Mutating a nanobody against a PadR domain protein

The target was the transcription regulator PadR N-terminal domain-containing protein from Actinomycetes.

Target sequence: MPRRSWPAEWQRGLLPAVVLGMLNQRPQHGYAIAQELERCGWGTIRGGTLYPTFRNLEAQQLIAGTWEAQDRGPARKYYHLTTDGVRAAAEHRIAWDRLSQSMSGLLGREESHDA

Starting nanobody, numbered sequentially rather than by an antibody scheme: QVQLVESGGGLVQAGGSLRLSCAASGNTPRFVAAGWYRQTPGSQRELVATIYRRRGGGAGNTNYVDSVKGRFTISGDNAKNTVYLQMSSLKPEDTAVYYCNLVFLNEPKGRADDYWGQGTQVTVSS

A model of the two together, with the target as the first chain:
């Protein structure tokens, strides 16, 4: 199984923002989000972690979904953003750009003397 | 300040059609998302449809709640900063005040701003 490239604690705090960002690119099913996160190095995201994230985002009215019947197993939700969700995703992207630049400085990347 | 002008509501027979529009006034940037919401007395405002632009300016993602899917179409004209809701096969259950919501980026301030219209009544008689 792919190993995460960063601490698991960071994933817990960032997962809601990443879900909003992914849905901002396209609406999709919850399991498709989990598959893409694994492909991107987040490791296996279990339903017991991901579903509460979706539920919380729905409760905040940032995402909405429709139920899709399946041949096997329970119905799955196909999610999309509300307009509040798009606003939040945009603000999270901007905040991340600022945070990542700050983190790079604070974590002490070595620079050339002439930099 | 952005002002929204909504139009297109009114009274229509069941099975009929209406087209709502919502235009942003002034010299505003292009909206990045728009939505239509509706509300009946005594209930919370509910989402009806959204459109949001994919990164890179391609065709937008359009999404609908189950109760209107196949009957309503949201579209946008970013050159005019206008969003539309084409409503077809209207049912008495669609009777509500319809509100538009537009979202704009304010990247210098690190935020996104949204604006609401005042609402337009849609009444569908049986």
């Amino acid at each position: 199984m792919p190993r995460r490239s960063w601490p698991a604690e960071w994933q817990r705090g960032l997962l809601p923002a990443v879900v909003l960002g992914m849905l901002n690119q396209r609406p999709q099913h919850g399991y498709a989000i989990a598959q893409e996160l694994e492909r991107c190095g987040w490791g296996t995201i279990r339903g017991g972690t991901l579903y509460p994230t979706f539920r919380n985002l729905e409760a905040q009215q940032l995402i909405a979904g429709t139920w899709e019947a399946q041949d096997r197993g329970p119905a799955r939700k196909y999610y999309h953003l509300t307009t509040d969700g798009v606003r939040a995703a945009a603000e999270h992207r901007i905040a991340w750009d600022r945070l990542s630049q700050s983190m790079s400085g604070l974590l002490g990347r070595e620079e050339s003397h002439d930099a | 300040q952005v002002q929204l002008v909504e139009s297109g509501g009114g009274l229509v027979q069941a099975g009929g059609s209406l087209r709502l529009s919502c235009a942003a006034s002034g010299n505003t940037p292009r909206f990045v998302a728009a939505g239509w919401y509706r509300q009946t007395p005594g209930s919370q405002r509910e989402l009806v449809a959204t459109i949001y632009r994919r990164r890179g300016g391609g065709a937008g993602n359009t999404n609908y709640v189950d109760s209107v899917k196949g009957r309503f179409t949201i579209s946008g004209d970013n050159a005019k900063n206008t969003v539309y809701l084409q409503m077809s096969s209207l049912k008495p259950e669609d009777t509500a005040v319809y509100y538009c919501n537009l979202v704009f980026l304010n990247e210098p301030k690190g935020r996104a701003d949204d604006y609401w219209g005042q609402g337009t009544q849609v009444t569908v008689s049986s």

Every structure and binding effect described here came from prediction, not from measurement.

1. R to K at position 54 left the binder's predicted hold on the target about as it was in the starting design. This residue, in the binder's CDR2 loop, only grazed target Q25 as either arginine or lysine. Both side chains are long and positively charged, and the arginine had no close interaction for the swap to disturb. The mutation was not kept.

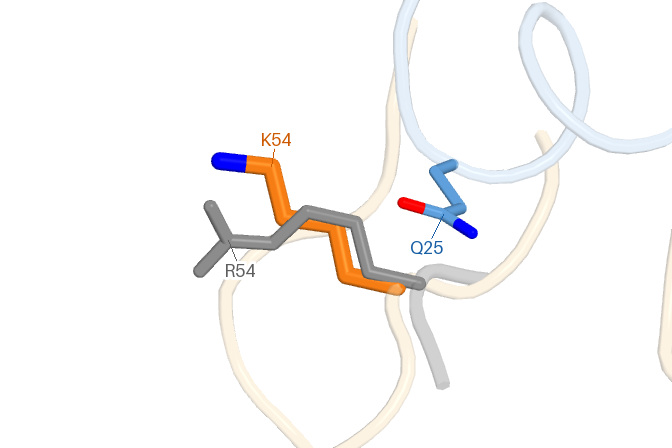
R to K at binder position 54, with the old side chain in gray, the new one in orange and target Q25 in blue. These views use one predicted model apiece and draw its polar contacts as dashes; the text follows the consensus of the predictions, so the two can differ.

2. Consider R to Y at position 111, which was predicted to hurt binding severely. In CDR3, R111 had made only glancing contact with target E91 and I94, and with tyrosine the binder could not be placed on the target with confidence. A rigid aromatic ring may have been harder to accommodate than a flexible chain, but such light contacts did not explain so large a loss. R111 stayed.

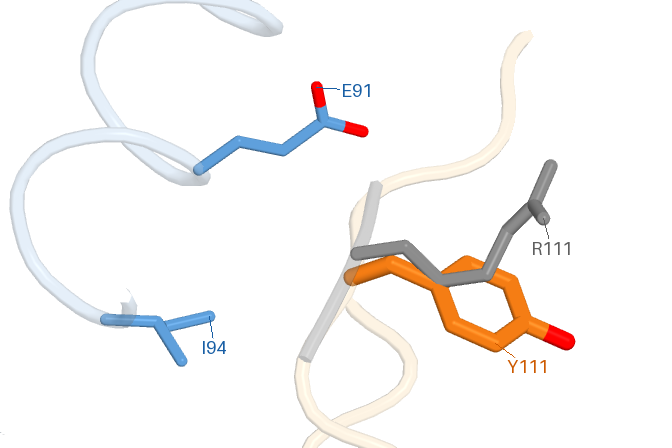
R to Y at binder position 111 near target E91 and I94, with the variant laid onto the earlier design's pose.

3. With V to I at position 32 and Y to I at position 52, the binder's modelled engagement with the target intensified. In CDR1, V32 had only brushed target V86, whereas I32, one carbon larger, packed against it. In CDR2, Y52 had hydrogen-bonded to the backbone of target L23 and L81 and rested against N24, L81 and V86. I52 gave up those bonds but still packed against target L81 and V86. Elsewhere, binder L47 gained contact with target T82, and binder T50 lost its hydrogen bond to the backbone of target L81. Two branched hydrocarbon side chains plausibly suited this nonpolar patch, though neither mutation could be credited alone. Both were carried forward in the best design so far.

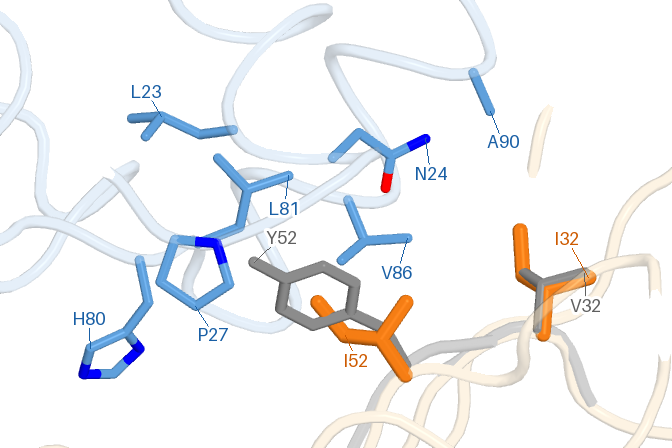
V to I at binder position 32 and Y to I at position 52, with target residues including L23, N24, L81 and V86.

4. G to N at position 57 was computed to be affinity-neutral relative to the best design so far. Neither residue made lasting contact with the target from this CDR2 position, so the added amide apparently found no partner. Binder L47 lost its contact with target T82 at no evident cost. G57 was retained.

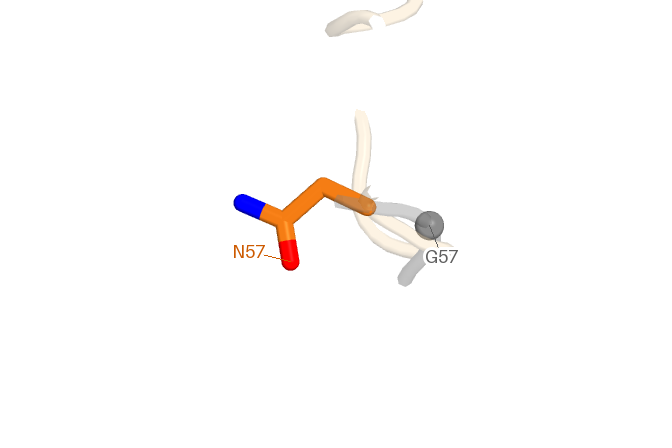
G to N at binder position 57, with no target residue close enough to be drawn.

5. For A to G at position 33, binding was expected to be stronger than that of the best design so far. The methyl group of A33, in CDR1, had packed against target V86, which glycine hardly reached. Binder V103, in CDR3, now packed against V86, while the contact between binder L47 and target T82 dropped away. Removing the methyl may have let the target helix settle against V103, or glycine's flexible backbone may have eased the fit of the loop. This variant became the best design so far.

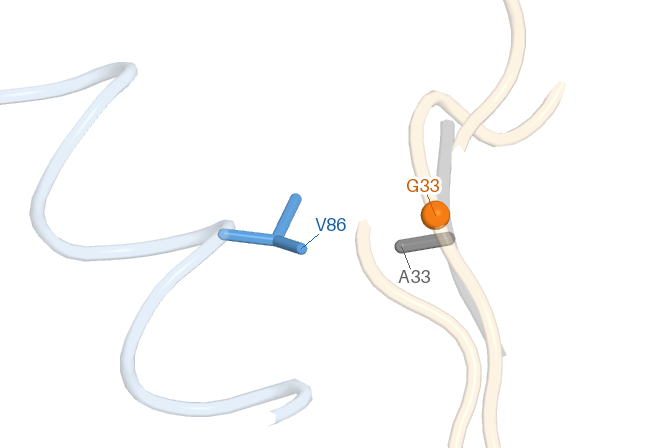
A to G at binder position 33, beside target V86.

6. V to F at position 103 left the predicted hold far looser than that of the best design so far. V103 had nestled against target T83, V86 and R87. The binder shifted, and F103 lay farther along the target helix, against A90, R93 and I94. Binder I32 lost its packing with target V86, and binder Y37 lost both its packing with target T83 and its hydrogen bond to that residue's backbone. The ring was probably too large for the space valine had filled, and its new contacts did not repay the losses. V103 stayed.

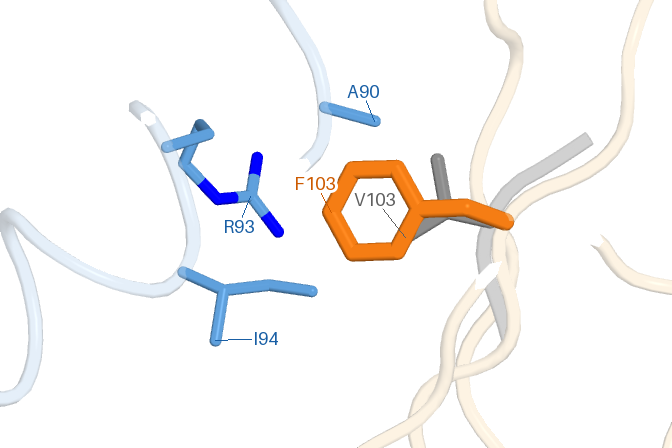
V to F at binder position 103 with target A90, R93 and I94, the old binder laid onto the new pose.

7. Take K to R at position 109, which made no appreciable difference to predicted binding. Either side chain only skimmed target R98 from CDR3, and the charge stayed positive. Binder R55 was no longer close to the like-charged target R93, but any relief of repulsion brought no clear benefit. The mutation was set aside.

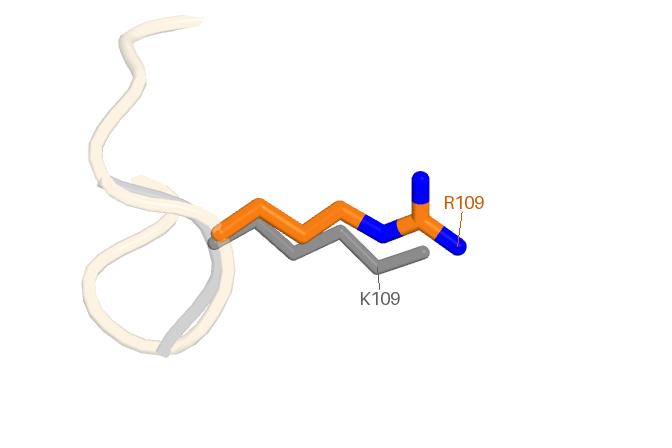
K to R at binder position 109, with no target residue near enough to be shown.

8. With P to A at position 108 and K to R at position 109, modelled engagement remained steady. Binder position 108 had no persistent target contact before or after, and R109 again lay at the fringe of target R98. Binder R55 and target R93 also separated again. Proline restricts the backbone, so the result suggested that CDR3 did not depend on that restraint here. Neither mutation was kept.

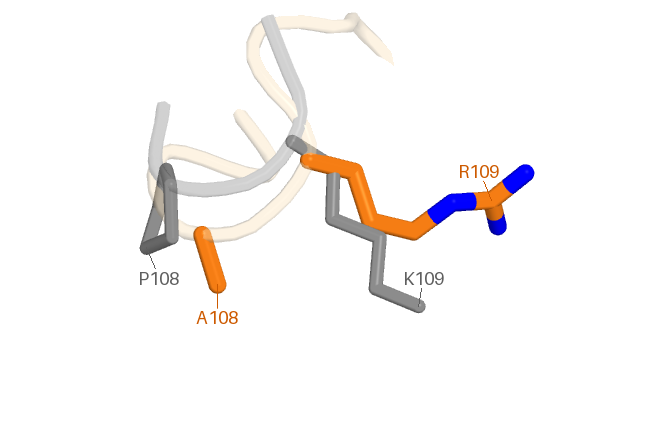
P to A at binder position 108 and K to R at position 109, with no target residue in drawing range.

9. G to M at position 35, together with N to Y at position 101, was computed to be strongly affinity-reducing. Binder G35 had sat just within reach of target T83, and binder N101 had hydrogen-bonded to that threonine. The variant adopted a different pose, with M35 against target I94 and Y101 in faint contact with target R93. Two larger side chains probably crowded the site for T83 while also removing its amide partner, although the effect of each was not separated. Both were discarded.

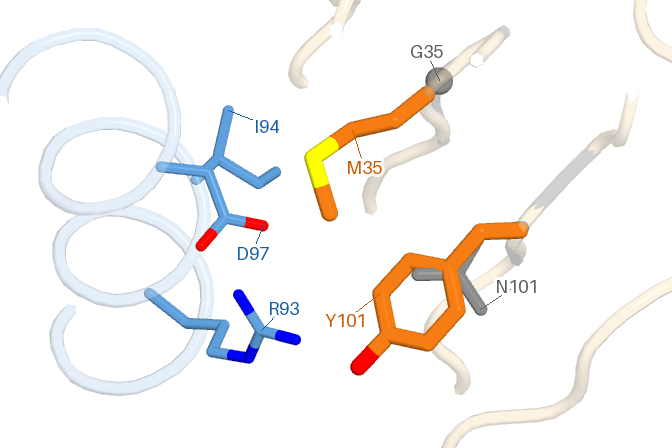
G to M at binder position 35 and N to Y at position 101 with target R93, I94 and D97, the old binder laid onto the new pose.

10. For T to I at position 28 with R to I at position 53, binding was expected to be on par with that of the best design so far. Neither position engaged the target consistently, before or after. Elsewhere, binder L105 and E107 gained packing against target I94, but binder I52 lost its packing against target L81, and binder R30 approached the like-charged target R93. These changes may have offset one another or simply mattered little. The pair was not carried forward.

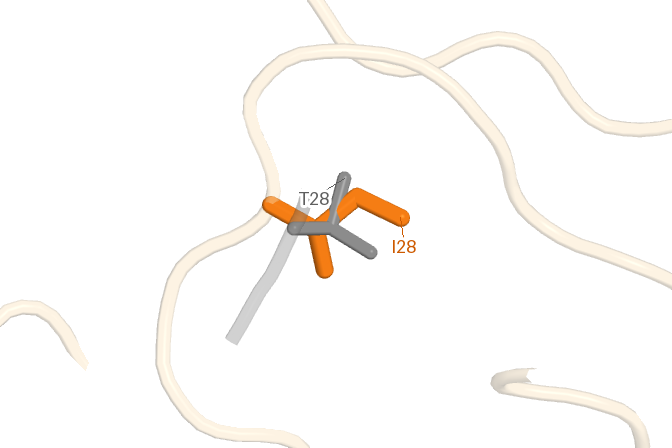
T to I at binder position 28, with no target residue close enough to appear.

11. G to R at position 33 left the predicted hold much looser than that of the best design so far. Where glycine had scarcely met target V86, arginine packed against V86 and N24 and hydrogen-bonded to both the side chain and backbone of N24. The binder shifted, bringing its L105 against target A90 and its E107 against target I94, with a backbone hydrogen bond from E107 to target R98. However, binder I32 lost its packing with target V86, and binder Y37 lost its hydrogen bonds to target T83. Since glycine had also outperformed alanine, the likely lesson was that this position had little room for a side chain, even one that formed new bonds. G33 stayed.

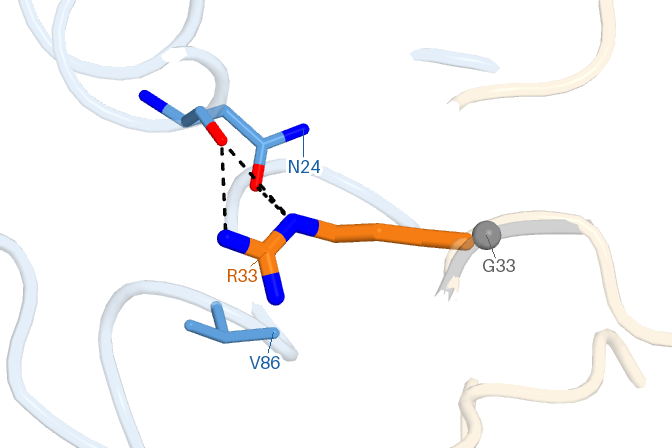
G to R at binder position 33 with target N24 and V86, the old binder laid onto the new pose.

12. Consider P to S at position 29, which left predicted binding essentially unchanged. Neither the rigid proline nor the small, polar serine made stable contact with the target, suggesting that this part of CDR1 lay outside the working interface. P29 was retained.

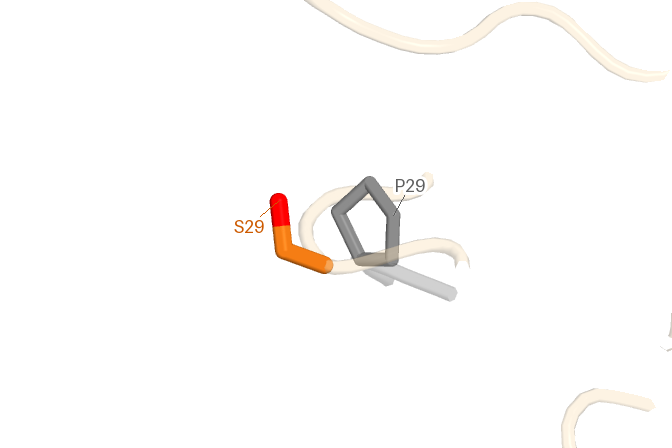
P to S at binder position 29, with no target residue near enough to be drawn.

13. With F to Y at position 31, modelled engagement held steady. The mutation added a hydroxyl to a CDR1 ring that had no lasting target contact, and it created none, even though the neighboring I32 was part of the interface. Binder R55 moved away from target R93 without a clear gain. The mutation was not adopted.

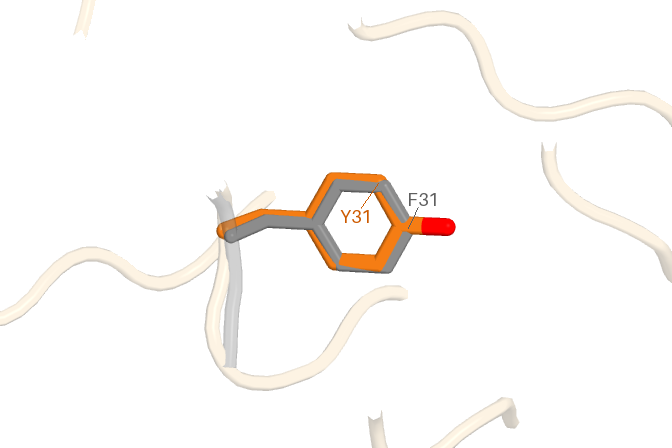
F to Y at binder position 31, with no target residue in drawing range.

14. T to I at position 28, this time alone, was computed to be affinity-neutral. As in trial 10, neither residue held a contact with the target, so the added hydrophobic surface presumably had nothing to pack against. The like charges of binder R55 and target R93 again parted to little effect. T28 stayed.

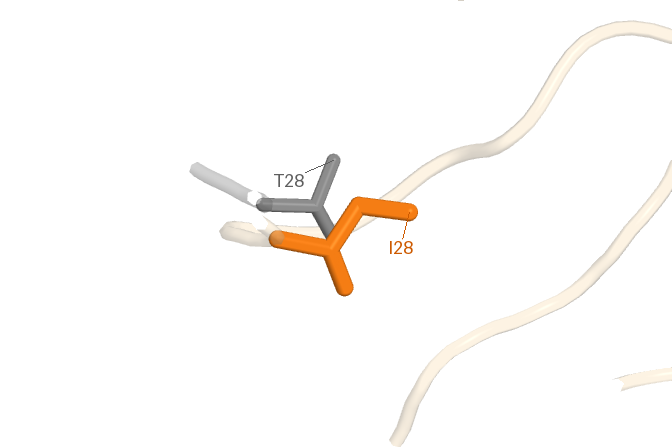
T to I at binder position 28, with no target residue close enough to be shown.

15. For G to R at position 56 with K to R at position 109, binding was expected to roughly match that of the best design so far. In CDR2, R56 found no regular partner on the target, just as glycine had found none, and binder position 109 still only grazed target R98. The extra positive charge seemed too far from the interface to matter. Neither mutation was kept.

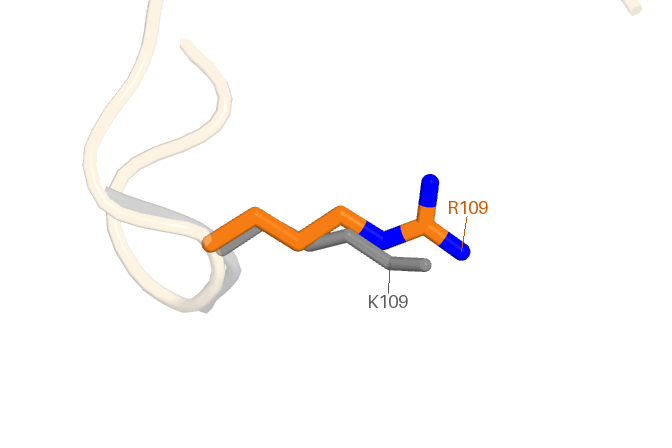
K to R at binder position 109, with no target residue near enough to appear.

16. R to K at position 111 left the predicted hold about where it was. Lysine kept the positive charge and the same light contact with target E91 and I94. Arginine's guanidinium group therefore appeared dispensable, and its removal was unlikely to account for the result with tyrosine in trial 2. R111 was retained.

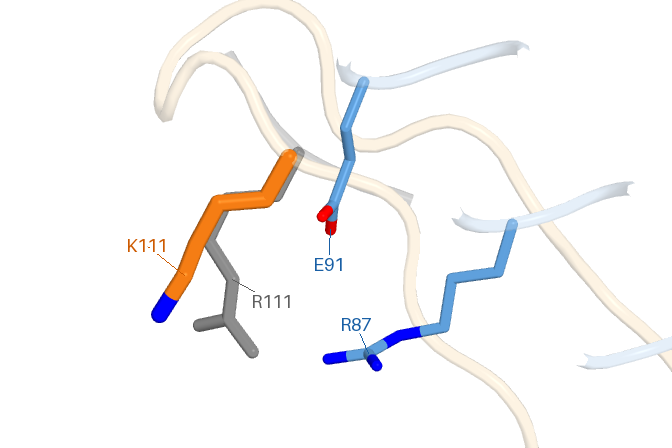
R to K at binder position 111, with target R87 and E91.

17. Take I to V at position 52 with R to L at position 111, which together did not noticeably change predicted binding. V52 packed against target N24, L81 and V86, as I52 did in the best design so far, and L111 brushed target E91 and I94, as arginine had. Binder R54 gained packing with target Q25, while binder N63 lost it with target P27. Unless the two mutations offset each other, position 52 accepted a smaller branched side chain and position 111 did not need a charge. The pair was not carried forward.

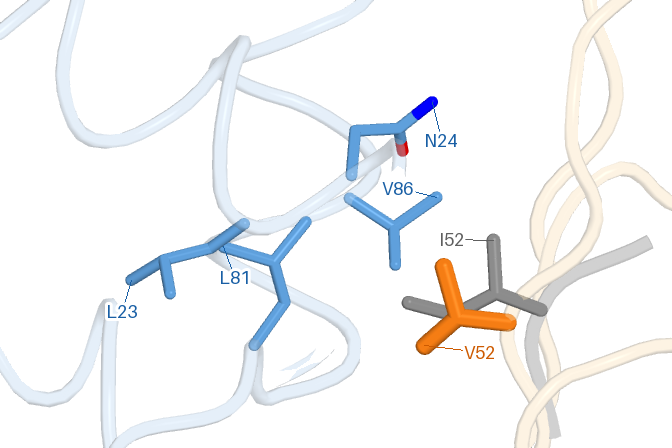
I to V at binder position 52, with target L23, N24, L81 and V86.

The best design overall came from trial 5 and carried V to I at position 32, A to G at position 33 and Y to I at position 52. It was predicted to bind far better than the starting nanobody, with moderate confidence in the modelled interface.

Final sequence: QVQLVESGGGLVQAGGSLRLSCAASGNTPRFIGAGWYRQTPGSQRELVATIIRRRGGGAGNTNYVDSVKGRFTISGDNAKNTVYLQMSSLKPEDTAVYYCNLVFLNEPKGRADDYWGQGTQVTVSS

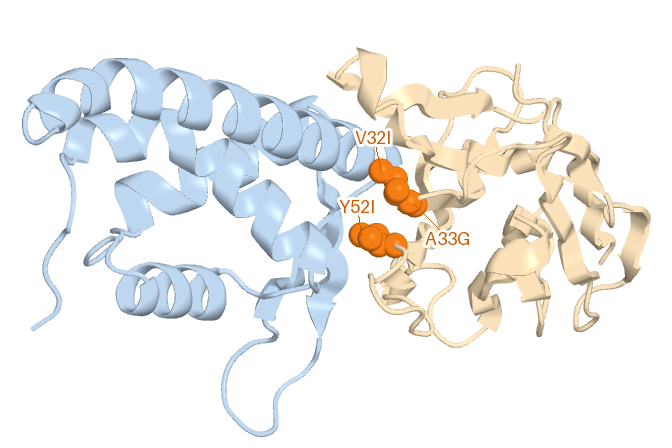
The whole final complex, with the target in pale blue, the binder in pale orange and the side chains that differ from the start as orange spheres.

The predictions favored a binder that fitted closely around target T83 and V86. The nonpolar patch at target L81 and V86 was best served by branched aliphatic side chains: isoleucine at binder position 32, isoleucine or probably valine at 52, and valine at 103, with glycine at 33 apparently leaving room. At target T83, the favored pose used polar partners, with hydrogen bonds from binder Y37 and N101.

Around this center lay contacts whose individual importance was not tested. Binder T50, N61 and D66 hydrogen-bonded to the target backbone at L81, Q25 and W67, respectively, the T50 bond being present again in the final model. Binder N63 packed against target P27 and H80. In CDR3, the acidic E107 and D114 formed salt bridges with target R93 and R87, and A112 lay against target R87 and E91.

Above all, the predictions argued against bulk at the center. Arginine at binder position 33, phenylalanine at 103, and methionine at 35 combined with tyrosine at 101 each displaced the binder and sharply weakened predicted binding. Tyrosine at 111 was also strongly disfavored, although lysine was tolerated there, as was leucine alongside V52. Mutations at the outlying binder positions 28, 29, 31, 53, 54, 56, 57, 108 and 109 offered no clear predicted gain.